# Substitutions in a minibinder against a Streptomyces siderophore-interacting protein

The target is a siderophore-interacting protein from Streptomyces.

Target sequence: MSTDDAFAEAYRAHYWAVSRFVARRLDGQAHEVEEVVAEVFSTAWRRRAELPETPLPWLYGVARNCLANTVRGLGRYRRLLHRLGNHEAARRDLTVQSPDAERPGSWVHEALARLSPADQEVLRLTAWEELGIDELAVALGCGRSAAAMRLHRARGRLRTQIERMRQKGTTRPEAPPRSESPPPRSDAPPPRAPSPGPTRLSPHPVPTRAGGRRHV

Starting binder sequence: MTLAEVVREIAREAEGQDPEEFLLRRVRRGRGNPAKMLLFISEALPQLSPRERVRIDRRVFERLRRAGEVDEDTYRLFERIIRVLERDVRR

A model of the two together, with the target as the first chain:
Amino acid sequence: MSTDDAFAEAYRAHYWAVSRFVARRLDGQAHEVEEVVAEVFSTAWRRRAELPETPLPWLYGVARNCLANTVRGLGRYRRLLHRLGNHEAARRDLTVQSPDAERPGSWVHEALARLSPADQEVLRLTAWEELGIDELAVALGCGRSAAAMRLHRARGRLRTQIERMRQKGTTRPEAPPRSESPPPRSDAPPPRAPSPGPTRLSPHPVPTRAGGRRHV
Amino acid sequence: MTLAEVVREIAREAEGQDPEEFLLRRVRRGRGNPAKMLLFISEALPQLSPRERVRIDRRVFERLRRAGEVDEDTYRLFERIIRVLERDVRR
């Protein structure tokens, strides 16, 4: 199979997984999801000589880079709006947290939001995309040992945040109803903190018109 | 917005319209590259079988190309994807 054919097969096989990955990380506009997904596959096409035999974690790595560029562009736009006095709209436009996070007061969701973006992403990659260590290393663009260390540290920091929040909540918080889709937890959180296996956003055959942040 | 909401919106817009003409108009509506949008939008049309979808994708792609709306790099990308999709529906 040629490199071009291998890429086209990866596109067909993983289009919905990449779309879901992007949608989960872009809170807001469907148009932005569509434009980022198109940019992911355009970028991956240009880099198709690097396509591994197991392409999905690598495609997640490409998507992460495209998302980072999109968020930076939104940040510049928000800073401009702030100087012009449009502070509230700018703040809302930069929310790129999980699209599935609908439970206010969730201990895990609040604790996750307090971590660095890098730690949040490591935890999401293992919890939502269910990546093992080798796959995580590919998605992060680092070695296996570095990926394992980052995951371990992220889990520890999440555990610390959850414990800190539980101590500040002097009354036991009302246990959130176990929903069918609480935010996914990574394997990094301490055993006592995250709920087991949340249901993922269902894969729908939904293309996104990607490209709104096309020019990073 | 969820992927499910995007699919429902596109499907609602497409209701009662010829799929090929709908796709052509819909991909041109944005500022982006129409050819890159084609494969995304066509996947959101749940009333199409995989075989019908690929045939319509091919036709819309060629109409965009003849209209000068497909640059060379985009042409090579989506020509390859469409050929694989055509092969897949024959298997």

All structures here are computed, so every effect on binding is a prediction rather than a measurement.

The first trial is Asp73→Arg in the binder's fifth helix, where the aspartate forms a salt bridge with target Arg46. With arginine in place, predicted binding falls sharply. No reliable bound arrangement emerges, plausibly because an attractive charge pair has become a repulsive one.

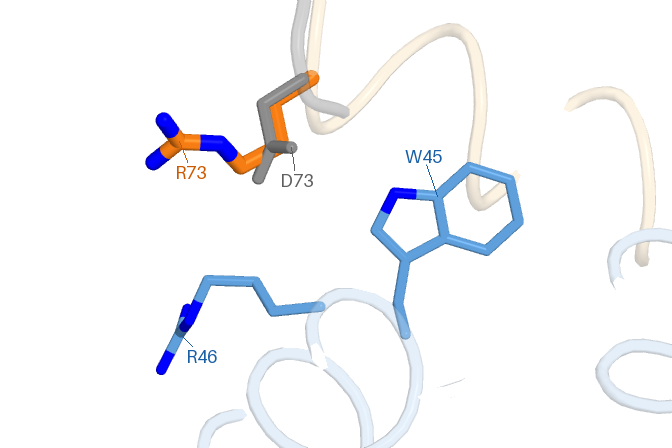
Asp73→Arg near target Trp45 and Arg46, with the old side chain gray, the new one orange and target residues blue. The close-ups each come from a single predicted structure, whose polar contacts are dashed; the text follows the consensus of the predictions, so the two can differ.

Arg80→His changes a residue on the same helix that forms salt bridges with target Asp4 and Asp5. The binder bearing it is predicted to underperform the start. Its placement is uncertain, and the shorter, mostly neutral histidine probably gives up those bridges without compensation.

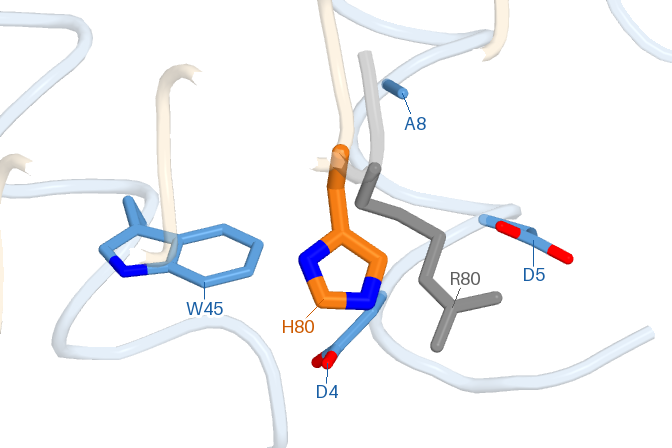
Arg80→His beside target Asp4, Asp5, Ala8 and Trp45.

Ala4→Lys + Leu85→Glu alters a first-helix alanine with no steady partner and a fifth-helix leucine resting against target Arg12. In this variant, interaction is predicted to be strongly disfavored. No dependable complex shows why. Glutamate might have paired with Arg12, but lost leucine packing or the added lysine could outweigh that.

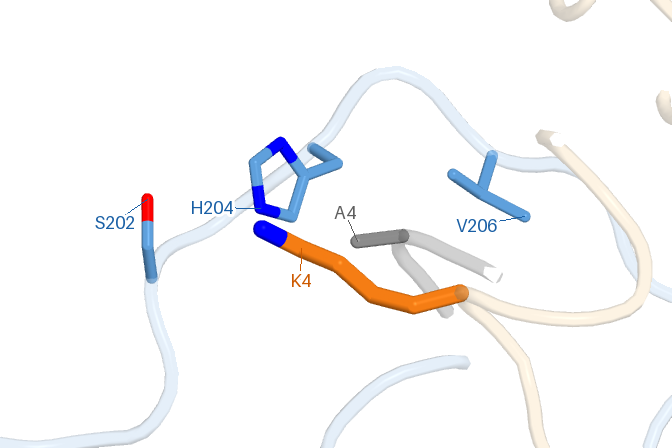
Ala4→Lys overlaid on the earlier pose, near target Ser202, His204 and Val206.

Arg31→Asp + Arg76→Val replaces a loop arginine close to target Arg214 and a fifth-helix arginine that grazes target Trp45. Once both are in the sequence, expected affinity is much lower, and the binder has no clear placement. The old contacts do not explain this, since removing a like-charge pairing looks helpful.

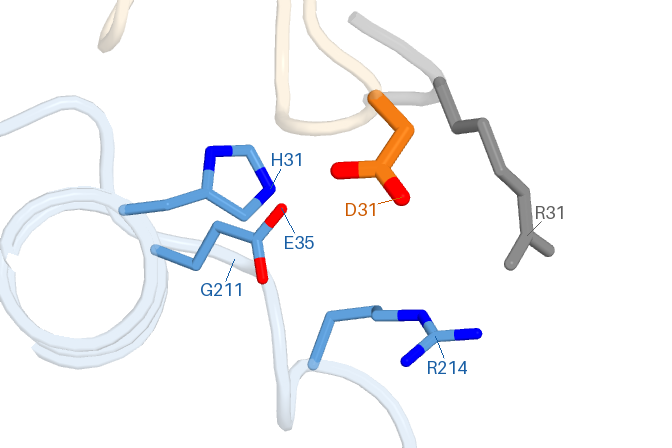
Arg31→Asp overlaid on the earlier pose, near target His31, Glu35 and Arg214.

Ile41→Leu changes a third-helix residue packed against target Arg209. With leucine in place, modeled binding stays level, and isoleucine is retained. The variant sits differently, with its Leu41 just brushing target Glu34, its Glu9 meeting target Ala30 and its Asp73 hydrogen bonding to target Trp45. These gains may offset the lost packing.

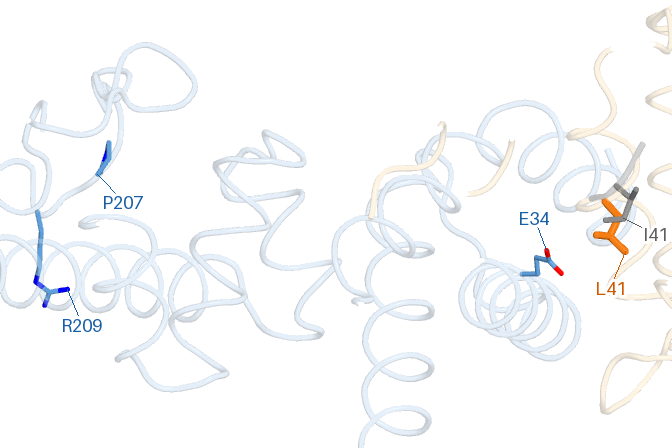
Ile41→Leu among target Glu34, Pro207 and Arg209.

Ile41→Asp + Leu77→Val revisits that isoleucine and shortens a fifth-helix leucine lying against target Phe7 and Trp45. The binder bearing both is predicted to fall far short of the start, and finds no convincing fit. Burying a charge or thinning the aromatic contact could each be responsible.

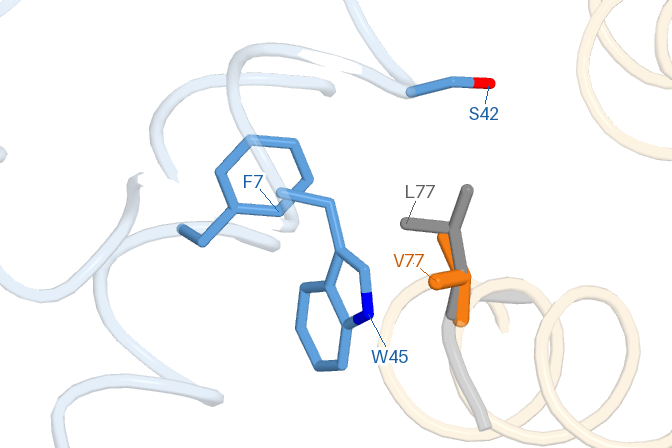
Leu77→Val overlaid on the earlier pose, near target Phe7, Ser42 and Trp45.

Leu3→Pro replaces a first-helix leucine that contacts target Ser19, Arg20 and Ala23. The computed interaction is strongly disfavored, so the start remains the best design so far. The bound arrangement is unresolved. Proline restricts the backbone and lacks an amide hydrogen, so it may distort this end of the helix.

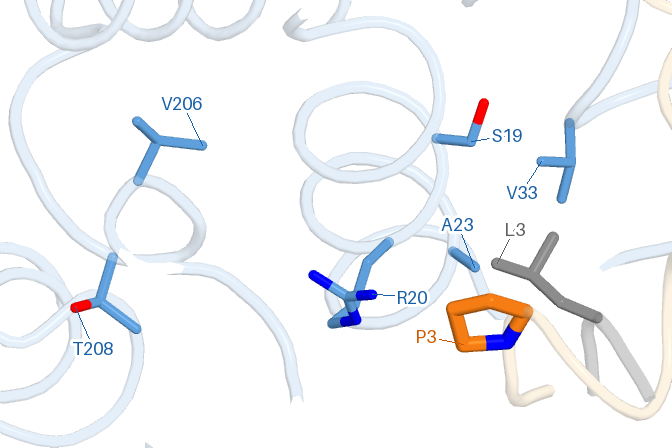
Leu3→Pro beside target Ser19, Arg20, Ala23 and Val33.

Val7→Tyr + Arg80→Ala changes a first-helix valine without a steady contact and the arginine bridging to target Asp4 and Asp5. Once both are in the sequence, predicted affinity is higher, and they are carried forward.

Tyr7 packs against target Trp16, and Ala80 against target Trp45. The binder shifts, and its Met1 gains backbone hydrogen bonds to target Ala23 and Leu26, while its Glu43 leaves Trp16. The Arg80 bridges thus seem dispensable when other contacts compensate, though neither substitution can take the credit alone.

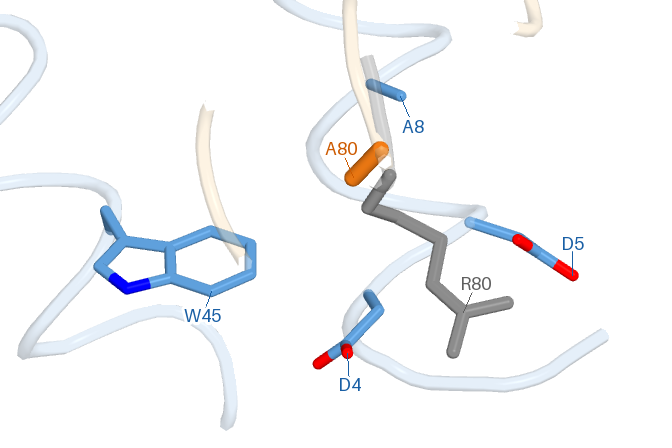
Arg80→Ala beside target Asp4, Asp5, Ala8 and Trp45.

Val6→Ala + Met37→Arg alters a first-helix valine touching target Ala30 and Val33, and a third-helix methionine against target Glu34 and Glu35. With both in place, predicted binding rises, making this the best design so far.

Ala6 still touches target Ala30, Arg37 lies against the same glutamates, and binder Met1 gains a backbone hydrogen bond to target Arg24. A positive charge should suit that acidic patch, and alanine may let the first helix settle closer, but the effects cannot be separated.

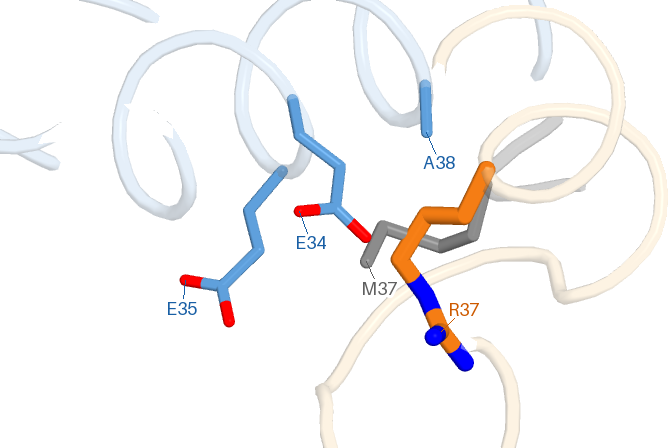
Met37→Arg beside target Glu34, Glu35 and Ala38.

In Leu3→Phe + Phe40→Ile, the leucine starts against target Trp16, Ser19 and Arg20, and the third-helix phenylalanine against target Val33, Glu34 and Val37. The binder bearing both is predicted to perform like the best design so far, and neither is kept. Phe3 moves to target Ala23, while Ile40 reaches target Tyr15 and Ala38. Binder Met1 loses backbone hydrogen bonds in the shift, perhaps canceling any gain.

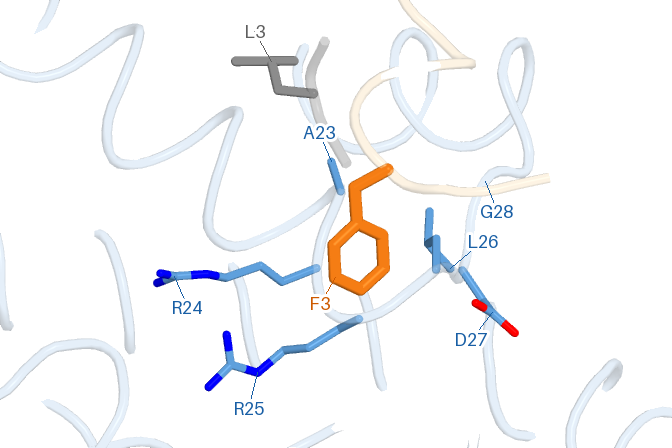
Leu3→Phe near target Ala23, Arg24 and Leu26, with the old binder overlaid on the new pose.

Leu3→Ser + Asn33→Tyr changes the same leucine and a loop asparagine with no steady partner. In this variant, interaction is predicted to be heavily disfavored, with no trustworthy placement. Serine may be too small to cover the leucine's patch, although the tyrosine could also be at fault.

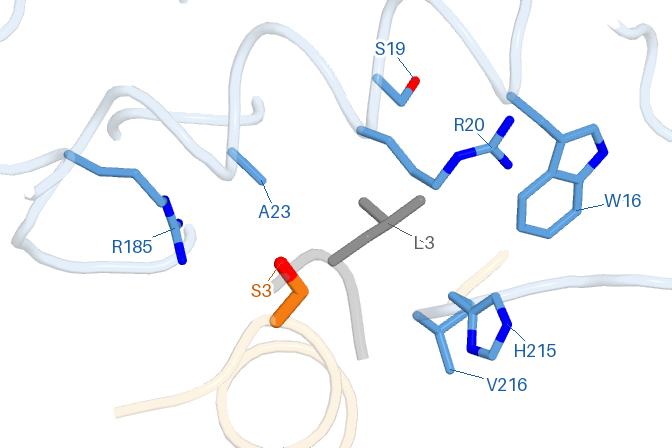
Leu3→Ser overlaid on the earlier pose, near target Trp16, Ser19, Arg20 and Ala23.

Ala4→Tyr enlarges a first-helix residue that makes no lasting contact. Once tyrosine is in the sequence, expected affinity is essentially unchanged, and alanine stays. The ring finds no steady partner either, which probably explains the indifference.

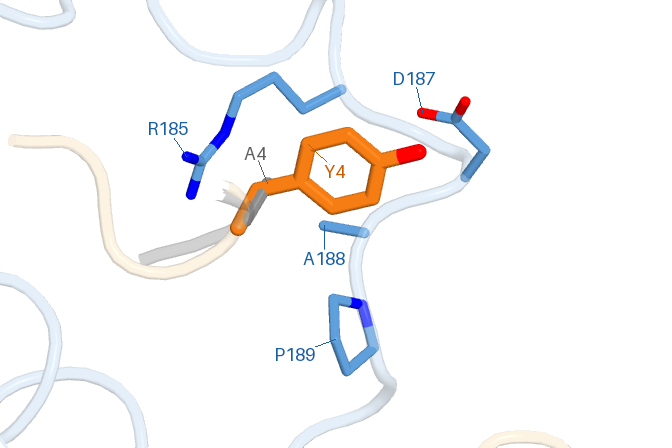
Ala4→Tyr near target Arg185, Asp187 and Pro189, with the old binder overlaid on the new pose.

Val84→Phe enlarges a fifth-helix valine that sits against target Ala8 and Arg12. With phenylalanine in place, predicted binding falls. The ring touches both residues and also target Glu9, but the binder moves and its Arg87 loses a salt bridge to that glutamate. The extra bulk may cost more in charge pairing than it adds in packing.

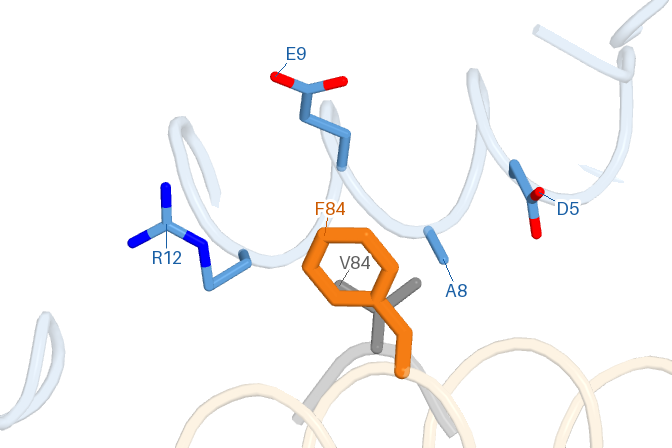
Val84→Phe beside target Ala8, Glu9 and Arg12, with the old binder overlaid on the new pose.

Ala4→Tyr + Arg37→Lys returns to the unpartnered alanine and swaps the arginine lying against target Glu34 and Glu35. The binder bearing both is predicted to roughly match the best design so far, and neither is retained. In a shifted pose, Tyr4 touches target His204 and Lys37 keeps the Glu35 contact. Either positive side chain seems acceptable here.

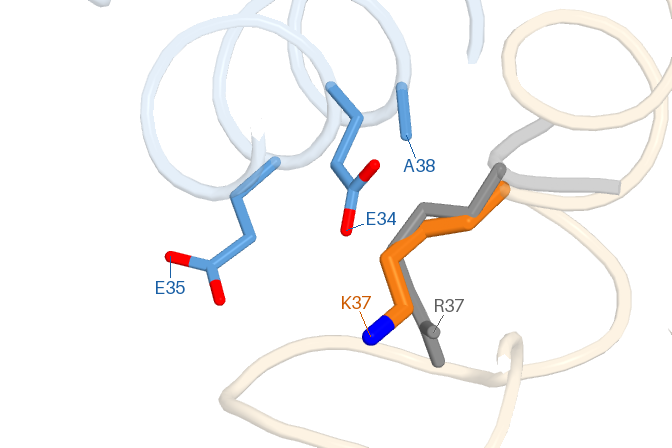
Arg37→Lys beside target Glu34, Glu35 and Ala38, with the old binder overlaid on the new pose.

Arg76→Lys changes a fifth-helix arginine that now forms a salt bridge with target Asp4, rests on target Trp45 and lies close to the like charge of target Arg48. In this variant, the modeled interaction is largely unaffected, and arginine stays. Lysine keeps only the Trp45 contact, and as the binder shifts, its Tyr7 gains a hydrogen bond to target Tyr15. Losing an attraction and a repulsion together may leave little net change.

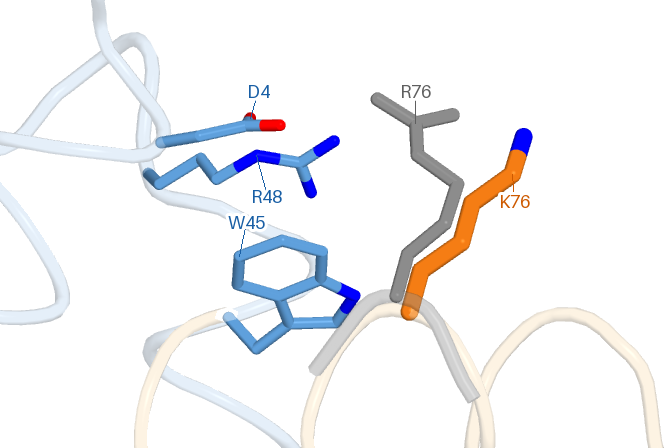
Arg76→Lys among target Asp4, Trp45 and Arg48.

Lys36→Leu replaces a third-helix lysine that only skims target Ala38 and Ser42. Once leucine is in the sequence, predicted affinity is higher, and this becomes the best design so far.

Leu36 nestles against target Tyr11, Ala38, Phe41 and Ser42. The binder also resettles, so that its Tyr7 hydrogen bonds to target Tyr15 and its Phe40 lies against the same residue. The patch facing position 36 is largely nonpolar and aromatic, and it probably suits leucine better than a charged lysine, which is costly to remove from water. Because this substitution comes alone, the predicted gain can be assigned to it.

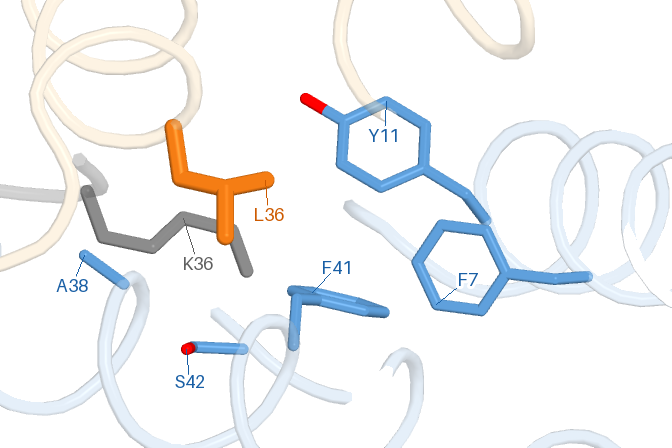
Lys36→Leu among target Phe7, Tyr11, Ala38, Phe41 and Ser42.

Leu3→Gln puts a polar side chain where the leucine touches target Trp16, Ser19 and Arg20. With glutamine in place, computed binding stays level, and leucine is kept. The binder shifts, yet Gln3 meets the same target residues. Taken with the proline, phenylalanine and serine variants, this suggests that reach matters more here than strict hydrophobicity, although the last two came with other substitutions.

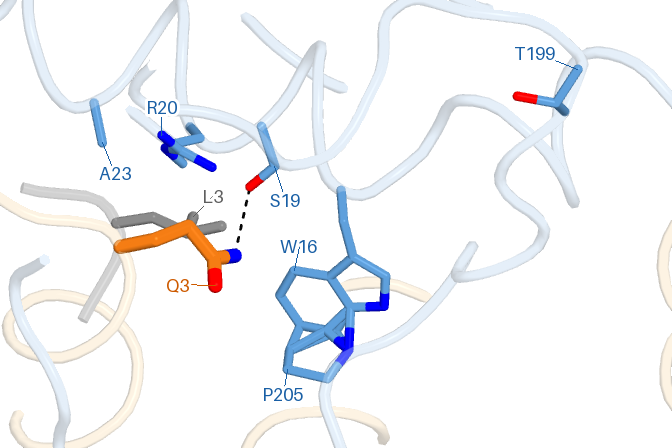
Leu3→Gln beside target Trp16, Ser19, Arg20 and Ala23.

The best design overall carries Val6→Ala + Val7→Tyr + Lys36→Leu + Met37→Arg + Arg80→Ala. It is predicted to bind far better than the start, and its interface is modeled with confidence.

Final binder sequence: MTLAEAYREIAREAEGQDPEEFLLRRVRRGRGNPALRLLFISEALPQLSPRERVRIDRRVFERLRRAGEVDEDTYRLFEAIIRVLERDVRR

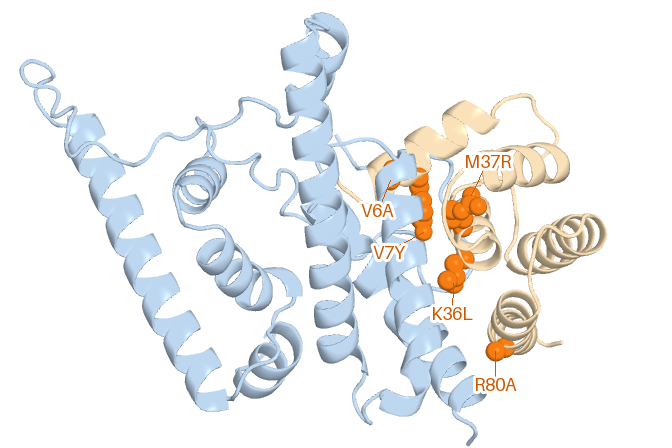
The whole final complex, with the target pale blue, the binder pale orange and the side chains that differ from the start as orange spheres.

The predictions favor a binder that covers the target's exposed aromatic residues with nonpolar side chains. On the binder's third helix, Leu36 fills the patch around target Tyr11 and Phe41, and Phe40 covers target Tyr15, Val33 and Val37. On the fifth, Leu77, Ala80 and Ile81 together meet target Phe7, Tyr11 and Trp45. On the first, the favored combination is a side chain with leucine's reach at position 3, a small one at position 6 and a tyrosine at position 7 beside target Tyr15 and Trp16, with the backbone of Met1 hydrogen bonding to the target's backbone.

Around this packing, the models favor complementary charges. Binder Arg26 and Arg37 pair with target Glu34, binder Arg76 with target Asp4, binder Arg87 with target Glu9, and binder Asp88 with target Arg12.

The clearest predicted liabilities are arginine at binder position 73, proline at 3, histidine at 80 and a bulky ring at 84. Serine at 3, valine at 77 and acidic residues at 31, 41 or 85 also call for caution, though each appears only alongside a second substitution that may share the blame.